# Designing a nanobody against ClpS

The target was the ATP-dependent Clp protease adaptor ClpS from Bacteroidota.

Target sequence: MKEKSKVHESIDSGKNKIWSLTLYNDDIHTFDYVIKALIEVCGHDFVQAEQCAFITHYKGRCQVRTGEREDLKPMKERLVVKELKAIIE

Starting nanobody, numbered sequentially: QVQLVESGGGLVQPGGSLRLSCVDSRSISSRSFTNWYRQAPGKERELVAALLSSGSQFYADSVKGRFTISRDNAKNTVYLQMRDLKPEDTAVYYCNLIVFRGKRGDPWGQGTQVTVSS

Here is the predicted structure of the unmutated complex.
């Protein structure tokens, strides 16, 4: 996410770490399907979802949300139920 | 049959300008991404610029600030305006449309050659 410039301490517990939810490309689902999923699950507006779907296609993956692991886990699970490849990292 | 036609390539000197055109009779106002790619000899095809249906624009780092993608809906045409051209921009340039109902773009066409040389 984010930024490089802040010299910051790693938070020792994983609970305070800022995590990323990353969507990975597949050759199966249409752009419409992916865009709808990002809006419904990750709370994107259309412009953000369109950009993320494009980046996922072009670059192979796109960070679609950041935050605490507990907040990202239900989003990941919903994306996986929609048969999309999503990883918290 | 391929319905995208690229044109506007040519030979220019470093620092020069060209405007490439991509014409599509299927209507560019459909939900789609219009992409420009290029391929230099011995290299993989790379994305140069894209125009998203929302109007969002994407550019490869190597062309940011020099290339501009735009659309004329009345002519069903997407343009790639190239300025401050450099020898490393030499390549065959391809236009490609990807519709939201699909996942893959159209088959690649012949492209248009851009050569930047003194």
């Amino acid at each position: 996410m984010k930024e490089k410039s802040k010299v910051h301490e790693s938070i020792d517990s994983g609970k305070n770490k800022i995590w990323s939810l990353t969507l990975y490309n597949d050759d199966i689902h249409t752009f419409d399907y992916v865009i709808k999923a990002l809006i419904e699950v990750c709370g994107h507006d259309f412009v953000q979802a369109e950009q993320c779907a494009f980046i996922t296609h072009y670059k192979g993956r796109c960070q679609v949300r950041t935050g605490e692991r507990e907040d990202l886990k239900p989003m990941k699970e919903r994306l996986v139920v929609k048969e999309l490849k999503a990883i918290i990292e | 049959q391929v319905q995208l036609v690229e044109s506007g390539g040519g030979l220019v000197q470093p620092g020069g300008s060209l405007r490439l055109s991509c014409v599509d009779s299927r209507s560019i106002s459909s939900r789609s991404f219009t992409n420009w790619y290029r391929q230099a000899p011995g290299k993989e095809r790379e994305l140069v610029a894209a125009l998203l249906s929302s109007g969002s624009q994407f550019y490869a780092d190597s062309v940011k600030g020099r290339f501009t993608i735009s659309r004329d809906n009345a002519k069903n045409t997407v343009y790639l305006q190239m300025r401050d051209l450099k020898p490393e921009d030499t390549a065959v340039y391809y236009c490609n449309l990807i519709v939201f109902r699909g996942k893959r773009g159209d088959p690649w066409g012949q492209g248009t050659q851009v050569t930047v040389s003194s």

Every structure and binding outcome described here was computed rather than measured.

## The binder's aromatic residues and their neighbours

Our model suggested that Leu52→Tyr + Phe58→Gly + Phe100→Leu greatly hindered recognition of the target, compared with the parent sequence (the best so far, here the starting nanobody). In CDR2, Leu52 had rested against target Glu50, Gln51 and Phe54, and Phe58 against that same Phe54. In CDR3, Phe100 had covered target Phe31, Asp32, Ile35, Phe46 and Glu50. The variant had no reliable pose, so the cause remained open.

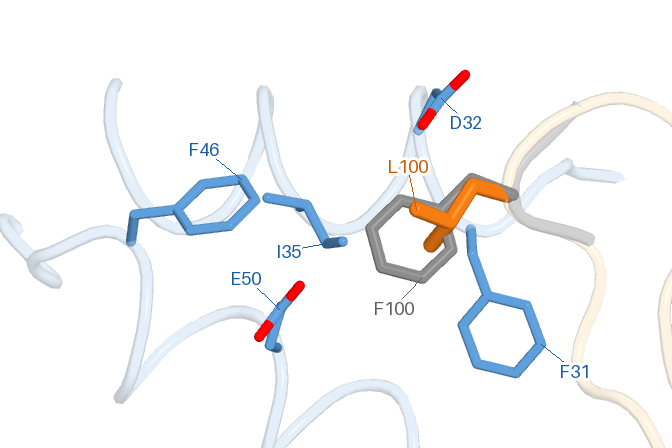
Phe100→Leu beside target Phe31, Asp32, Ile35, Phe46 and Glu50, with the old side chain gray, the new one orange and the target blue. Here and below, any dashes link polar atoms that lie close in one sampled model; a bond that most other predictions lack is treated as absent in the text.

Given Phe33→Tyr + Leu52→Tyr, the binder was predicted to bind far worse, again without a dependable pose. Phe33 in CDR1 had packed against target Phe31, Glu50 and Phe54, sharing the last two with Leu52. An added hydroxyl and a larger ring may have crowded this patch.

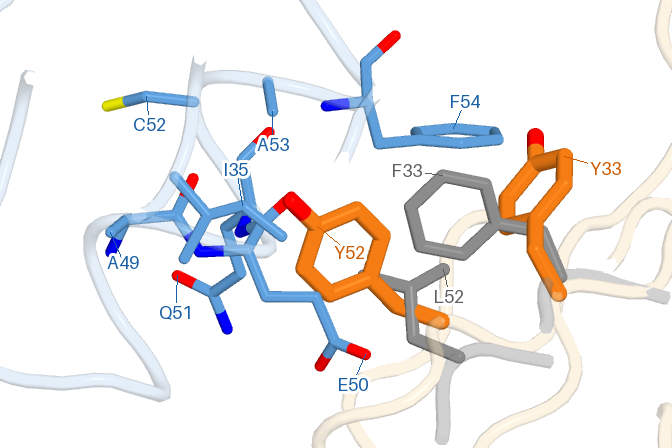
Phe33→Tyr + Leu52→Tyr, overlaid on the parent's pose near target Glu50, Gln51 and Phe54.

Under Ala50→Gln + Ser53→Lys, the modelled interaction was strongly disfavoured, and the binder could not be placed with confidence. Its small Ala50 had sat against target Phe54, while Ser53 had hydrogen-bonded to target Glu50. Lysine complements glutamate in charge, but long side chains may not have fitted these CDR2 positions.

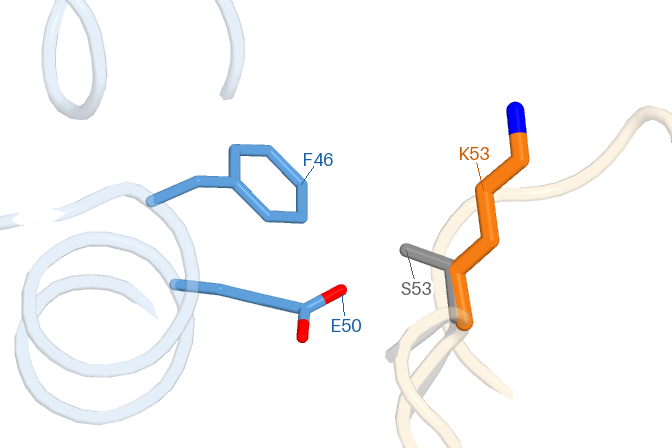
Ser53→Lys, overlaid on the parent's pose near target Phe46 and Glu50.

Of the parent sequence and the CDR1 variant Phe33→Pro + Asn35→Glu, the better predicted binder was the parent. Pro33 only grazed target Phe31 and Glu50, and Glu35, like the asparagine before it, made little contact. The pose shifted: binder Arg101 gained a salt bridge to target Asp26, but Phe100 lost its backbone hydrogen bond to target Asp32 and some packing. Phe33's ring may have helped seat the binder.

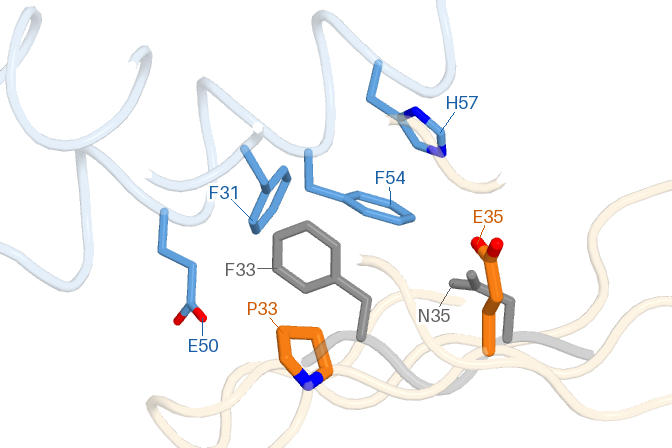
Phe33→Pro + Asn35→Glu with target Phe31, Glu50, Phe54 and His57.

The Ala50→Leu + Ser56→Gly + Phe58→Tyr variant was expected to bind far worse, and no convincing pose emerged. Ala50 and Phe58 had both touched target Phe54, and Ser56 had hydrogen-bonded to target Gln51. Glycine removed that hydroxyl while the other mutations added bulk, and either could have upset CDR2's fit.

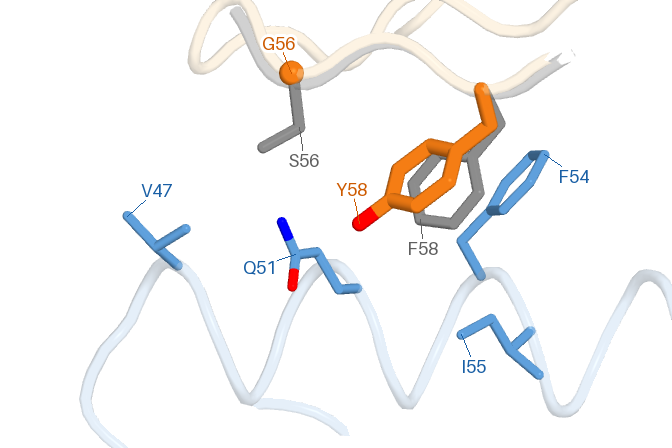
Ser56→Gly + Phe58→Tyr, overlaid on the parent's pose near target Gln51, Phe54 and Ile55.

## CDR1 position 35 and the loops around it

Owing to Phe33→Thr + Asn35→Met + Gly102→Phe, the predicted complex weakened. Thr33 kept only target Phe54 from the old ring's partners. Met35 now packed there too, and Phe102 in CDR3 reached target Phe31 and His57. However, the binder shifted, and Phe100 lost target Phe31, Ile35 and its backbone bond to Asp32. The new hydrophobic contacts apparently did not compensate.

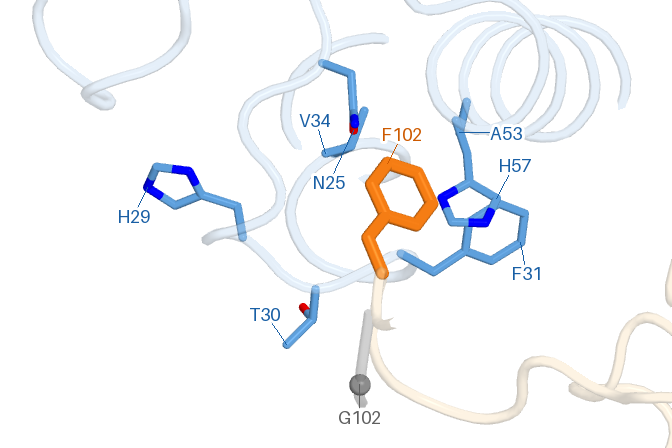
Gly102→Phe near target Thr30, Phe31 and His57, with the old binder overlaid on the new pose.

The model suggested that Asn35→Thr + Ile98→His + Lys103→Asn hindered recognition. In CDR3, Ile98 had packed against target Phe31, whereas His98 hydrogen-bonded to target Tyr58. Thr35 merely brushed the target, and position 103 had no lasting contact before or after. Trading nonpolar packing for a polar bond was a plausible cost.

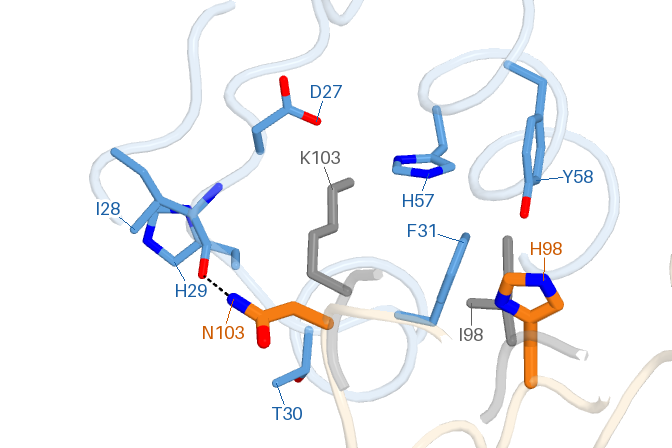
Ile98→His + Lys103→Asn near target Thr30, Phe31, His57 and Tyr58.

With Asn35→Thr + Ser56→Asp + Gly102→Arg, the binder was expected to bind far worse, and its placement was uncertain. Asn35 and Gly102 had been marginal contacts, but Ser56 had bonded to target Gln51. Since Thr35 had allowed a pose in the previous design, the new charges seemed likelier causes.

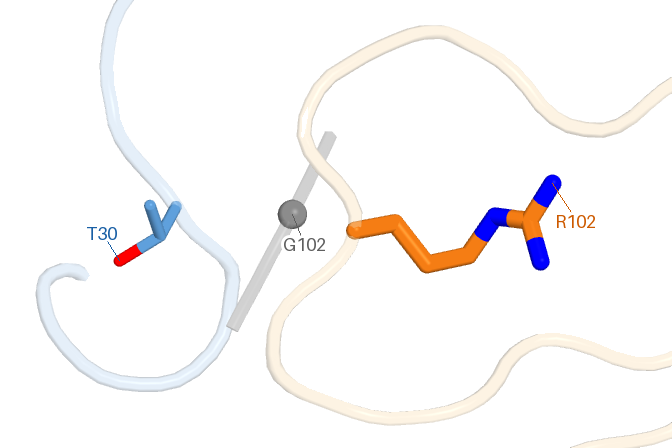
Gly102→Arg, overlaid on the parent's pose beside target Thr30.

Under Asn35→Thr + Ser53→Ile + Ser54→Ile, the computed interaction was heavily disfavoured, with no trustworthy pose. The binder's serines had hydrogen-bonded to target Glu50 through backbone and side chain. Isoleucine has no hydroxyl, so the carboxylate may have been left short of partners.

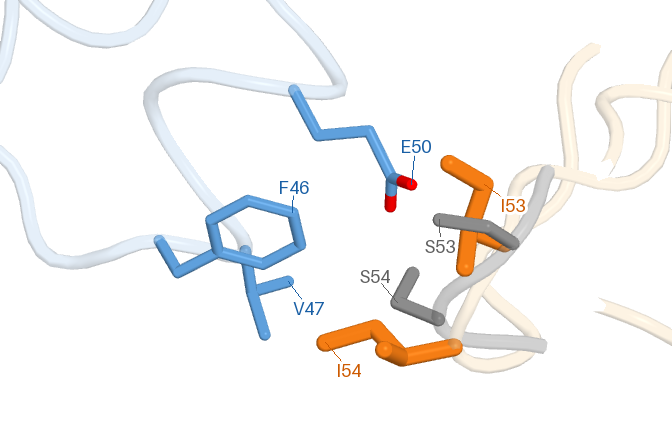
Ser53→Ile + Ser54→Ile near target Phe46, Val47 and Glu50.

## CDR3 and the target's Phe31 region

Between the parent sequence and Phe100→Trp + Gly102→Val, neither was clearly the better predicted binder. Trp100 covered the same target residues as phenylalanine and kept the backbone bond to Phe31, though not to Asp32. Val102, like glycine, hardly reached target Thr30. Binder Ser54 and Lys103 picked up packing on target Phe46 and His57, respectively, but the parent was retained.

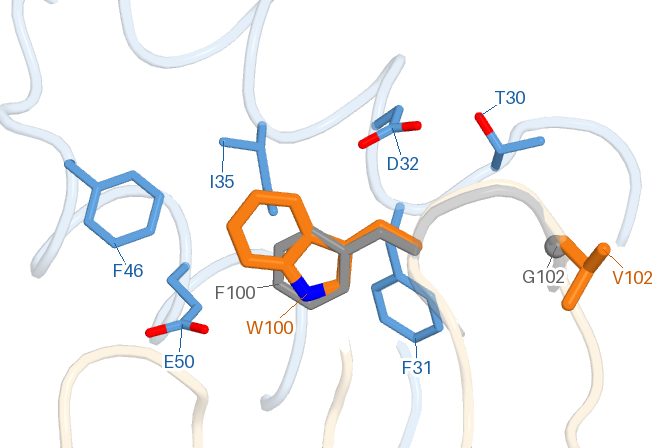
Phe100→Trp + Gly102→Val with target Thr30, Phe31, Asp32, Ile35 and Phe46.

The Phe100→Leu + Gly102→Ser variant was predicted to bind better, and it became the parent sequence. Leu100 packed only against target Phe31 but preserved the backbone bonds to Phe31 and Asp32. Ser102 still just skimmed target Thr30, while binder Lys103 gained a hydrogen bond to the backbone of target Ile28. Backbone pairing may have mattered more than broad side-chain coverage, although neither mutation was tested alone. The result also suggested that the CDR2 mutations had caused the first design's trouble.

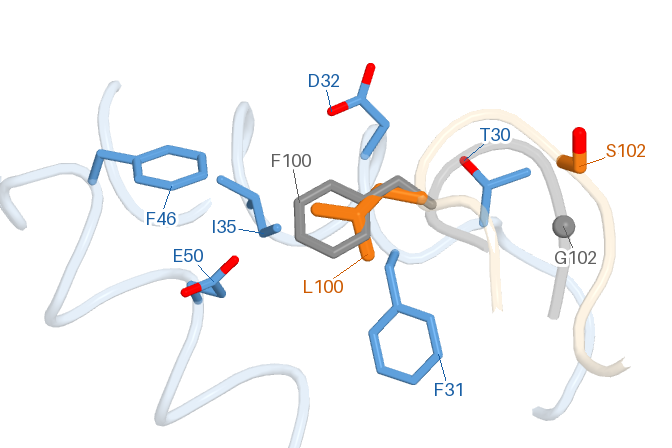
Phe100→Leu + Gly102→Ser with target Thr30, Phe31, Asp32, Ile35 and Phe46.

Owing to Ser53→Thr + Arg101→Ser + Arg104→Gly, the modelled complex strengthened, and these mutations were carried forward too. Thr53 kept serine's hydrogen bonds to target Glu50. In CDR3, position 101 remained at the fringe of target Thr30 and Asp32, and position 104 still had no persistent contact. Elsewhere, binder Arg31 gained a salt bridge to target Asp32, and Phe58 gained packing on target Gln51. The mutated residues' own contacts did not explain the improvement.

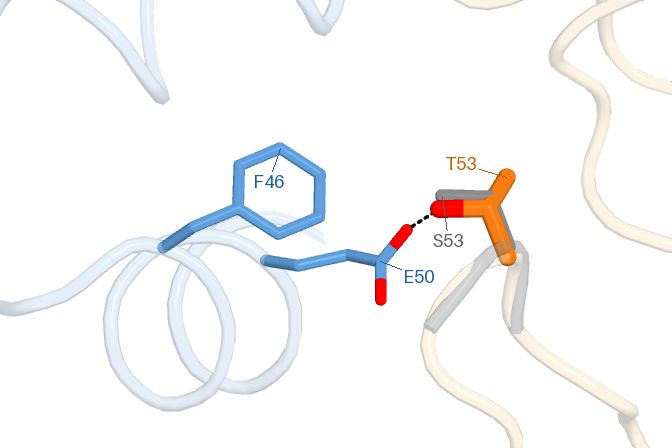
Ser53→Thr beside target Phe46 and Glu50.

Our model suggested that Arg31→Val + Thr53→Pro + Leu100→Trp severely hindered recognition relative to this new parent, leaving no credible pose. Valine could not form Arg31's salt bridge to target Asp32, and proline lacked the backbone NH and hydroxyl that Thr53 offered target Glu50. Trp100 had been tolerated earlier, which pointed towards these polar losses.

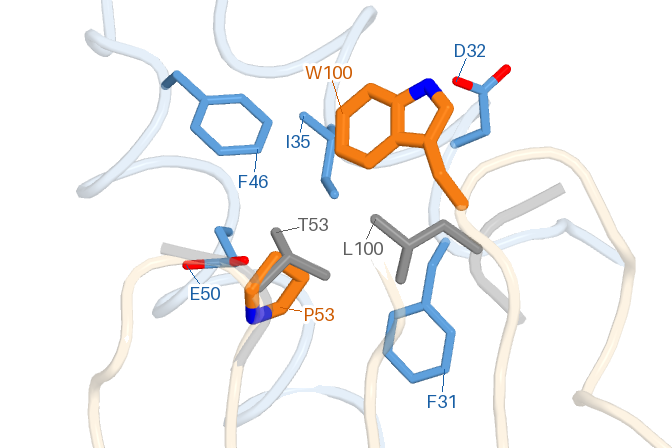
Thr53→Pro + Leu100→Trp near target Phe31, Asp32, Phe46 and Glu50.

## Binder position 58 and the target's Phe54 helix

Given Phe33→Tyr + Ser54→His + Phe58→Asn, the binder was predicted to bind far worse. Tyr33 kept phenylalanine's partners. His54 lay against target Phe46 and Val47 but lost serine's hydrogen bonds to Glu50. Asn58 bonded to target Gln51 and still touched Phe54, yet gave up the ring's packing on Gln51 and Ile55. The CDR2 losses probably outweighed the gains, which included a bond from binder Asn35 to target Tyr58.

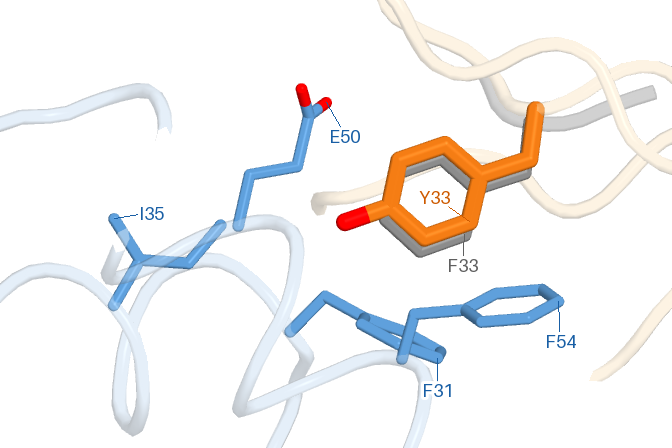
Phe33→Tyr with target Phe31, Ile35, Glu50 and Phe54.

Under Leu52→Ile + Phe58→Val + Leu100→Ile, the predicted interaction was sharply disfavoured, and no pose was well supported. The original residues had covered target Glu50, Gln51, Phe54, Ile55 and Phe31. All the replacements were hydrophobic but branched next to the backbone, suggesting that shape and reach mattered as well.

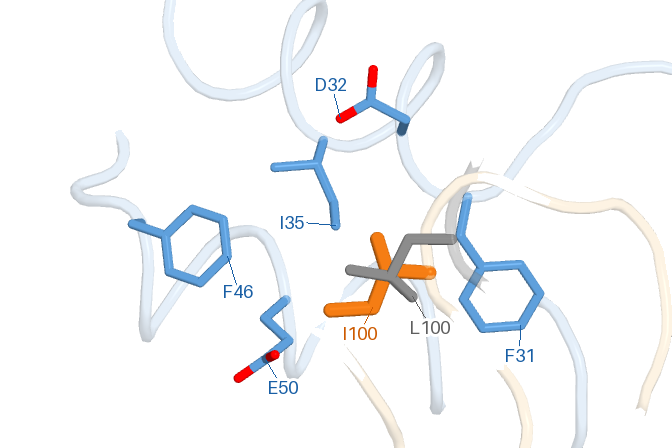
Leu100→Ile near target Phe31, Asp32, Ile35 and Phe46.

Of the parent sequence and Ser32→Glu + Phe58→Ile, the better modelled binder was the parent. Position 32 in CDR1 made no stable contact either way. Ile58 held onto target Phe54 but lost Gln51 and Ile55, presumably because it spanned less of the helix than the ring. The variant fell short despite new packing by binder Asn35 on target Phe54 and a backbone bond from Ser102 to target Phe31.

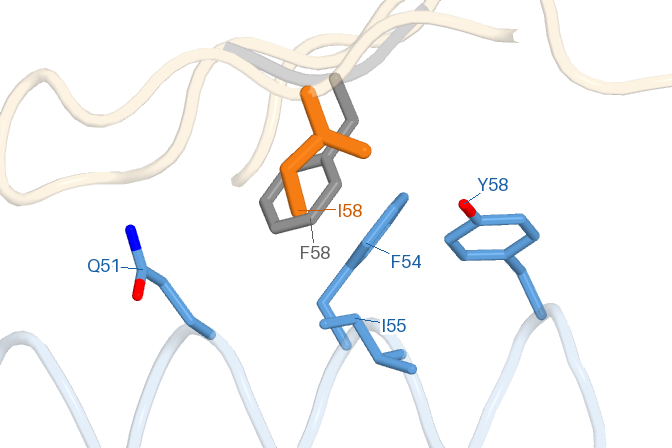
Phe58→Ile with target Gln51, Phe54, Ile55 and Tyr58.

## The whole interface

The best design carried Ser53→Thr + Phe100→Leu + Arg101→Ser + Gly102→Ser + Arg104→Gly. It had a confidently modelled interface and was predicted to bind far better than the starting nanobody.

Final sequence: QVQLVESGGGLVQPGGSLRLSCVDSRSISSRSFTNWYRQAPGKERELVAALLTSGSQFYADSVKGRFTISRDNAKNTVYLQMRDLKPEDTAVYYCNLIVLSSKGGDPWGQGTQVTVSS

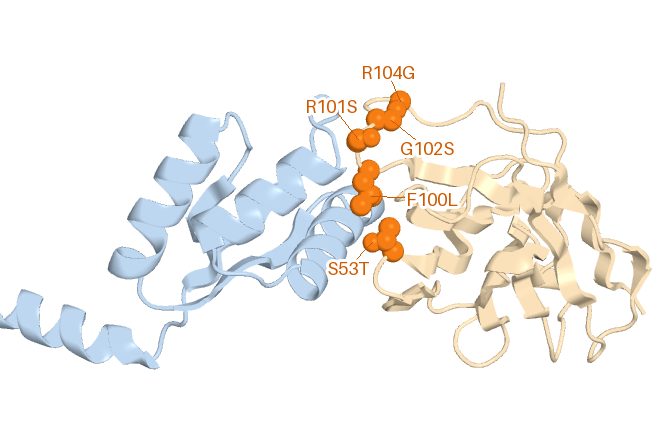
The final complex, with the target pale blue, the binder pale orange and the side chains that differ from the start as orange spheres.

Since mutations always came in groups, the preferences at individual positions remained inferences. Around target Phe54, the predictions favoured a close hydrophobic fit from binder Phe33, framework Leu47, a small Ala50, Leu52 and Phe58. Along the same helix, they favoured small hydroxyl-bearing residues: Thr53 and Ser54 for target Glu50, and Ser56 for target Gln51.

At target Phe31 and Asp32, the predictions favoured nonpolar packing from binder Ile98 and Leu100, backbone pairing through position 100, and a salt bridge from Arg31. The arginines at 101 and 104 appeared dispensable. The predictions argued against enlarging binder positions 50 and 52, shrinking the rings at 33 and 58, or giving up the hydrogen bonds to target Glu50 and Gln51, even in exchange for new contacts elsewhere.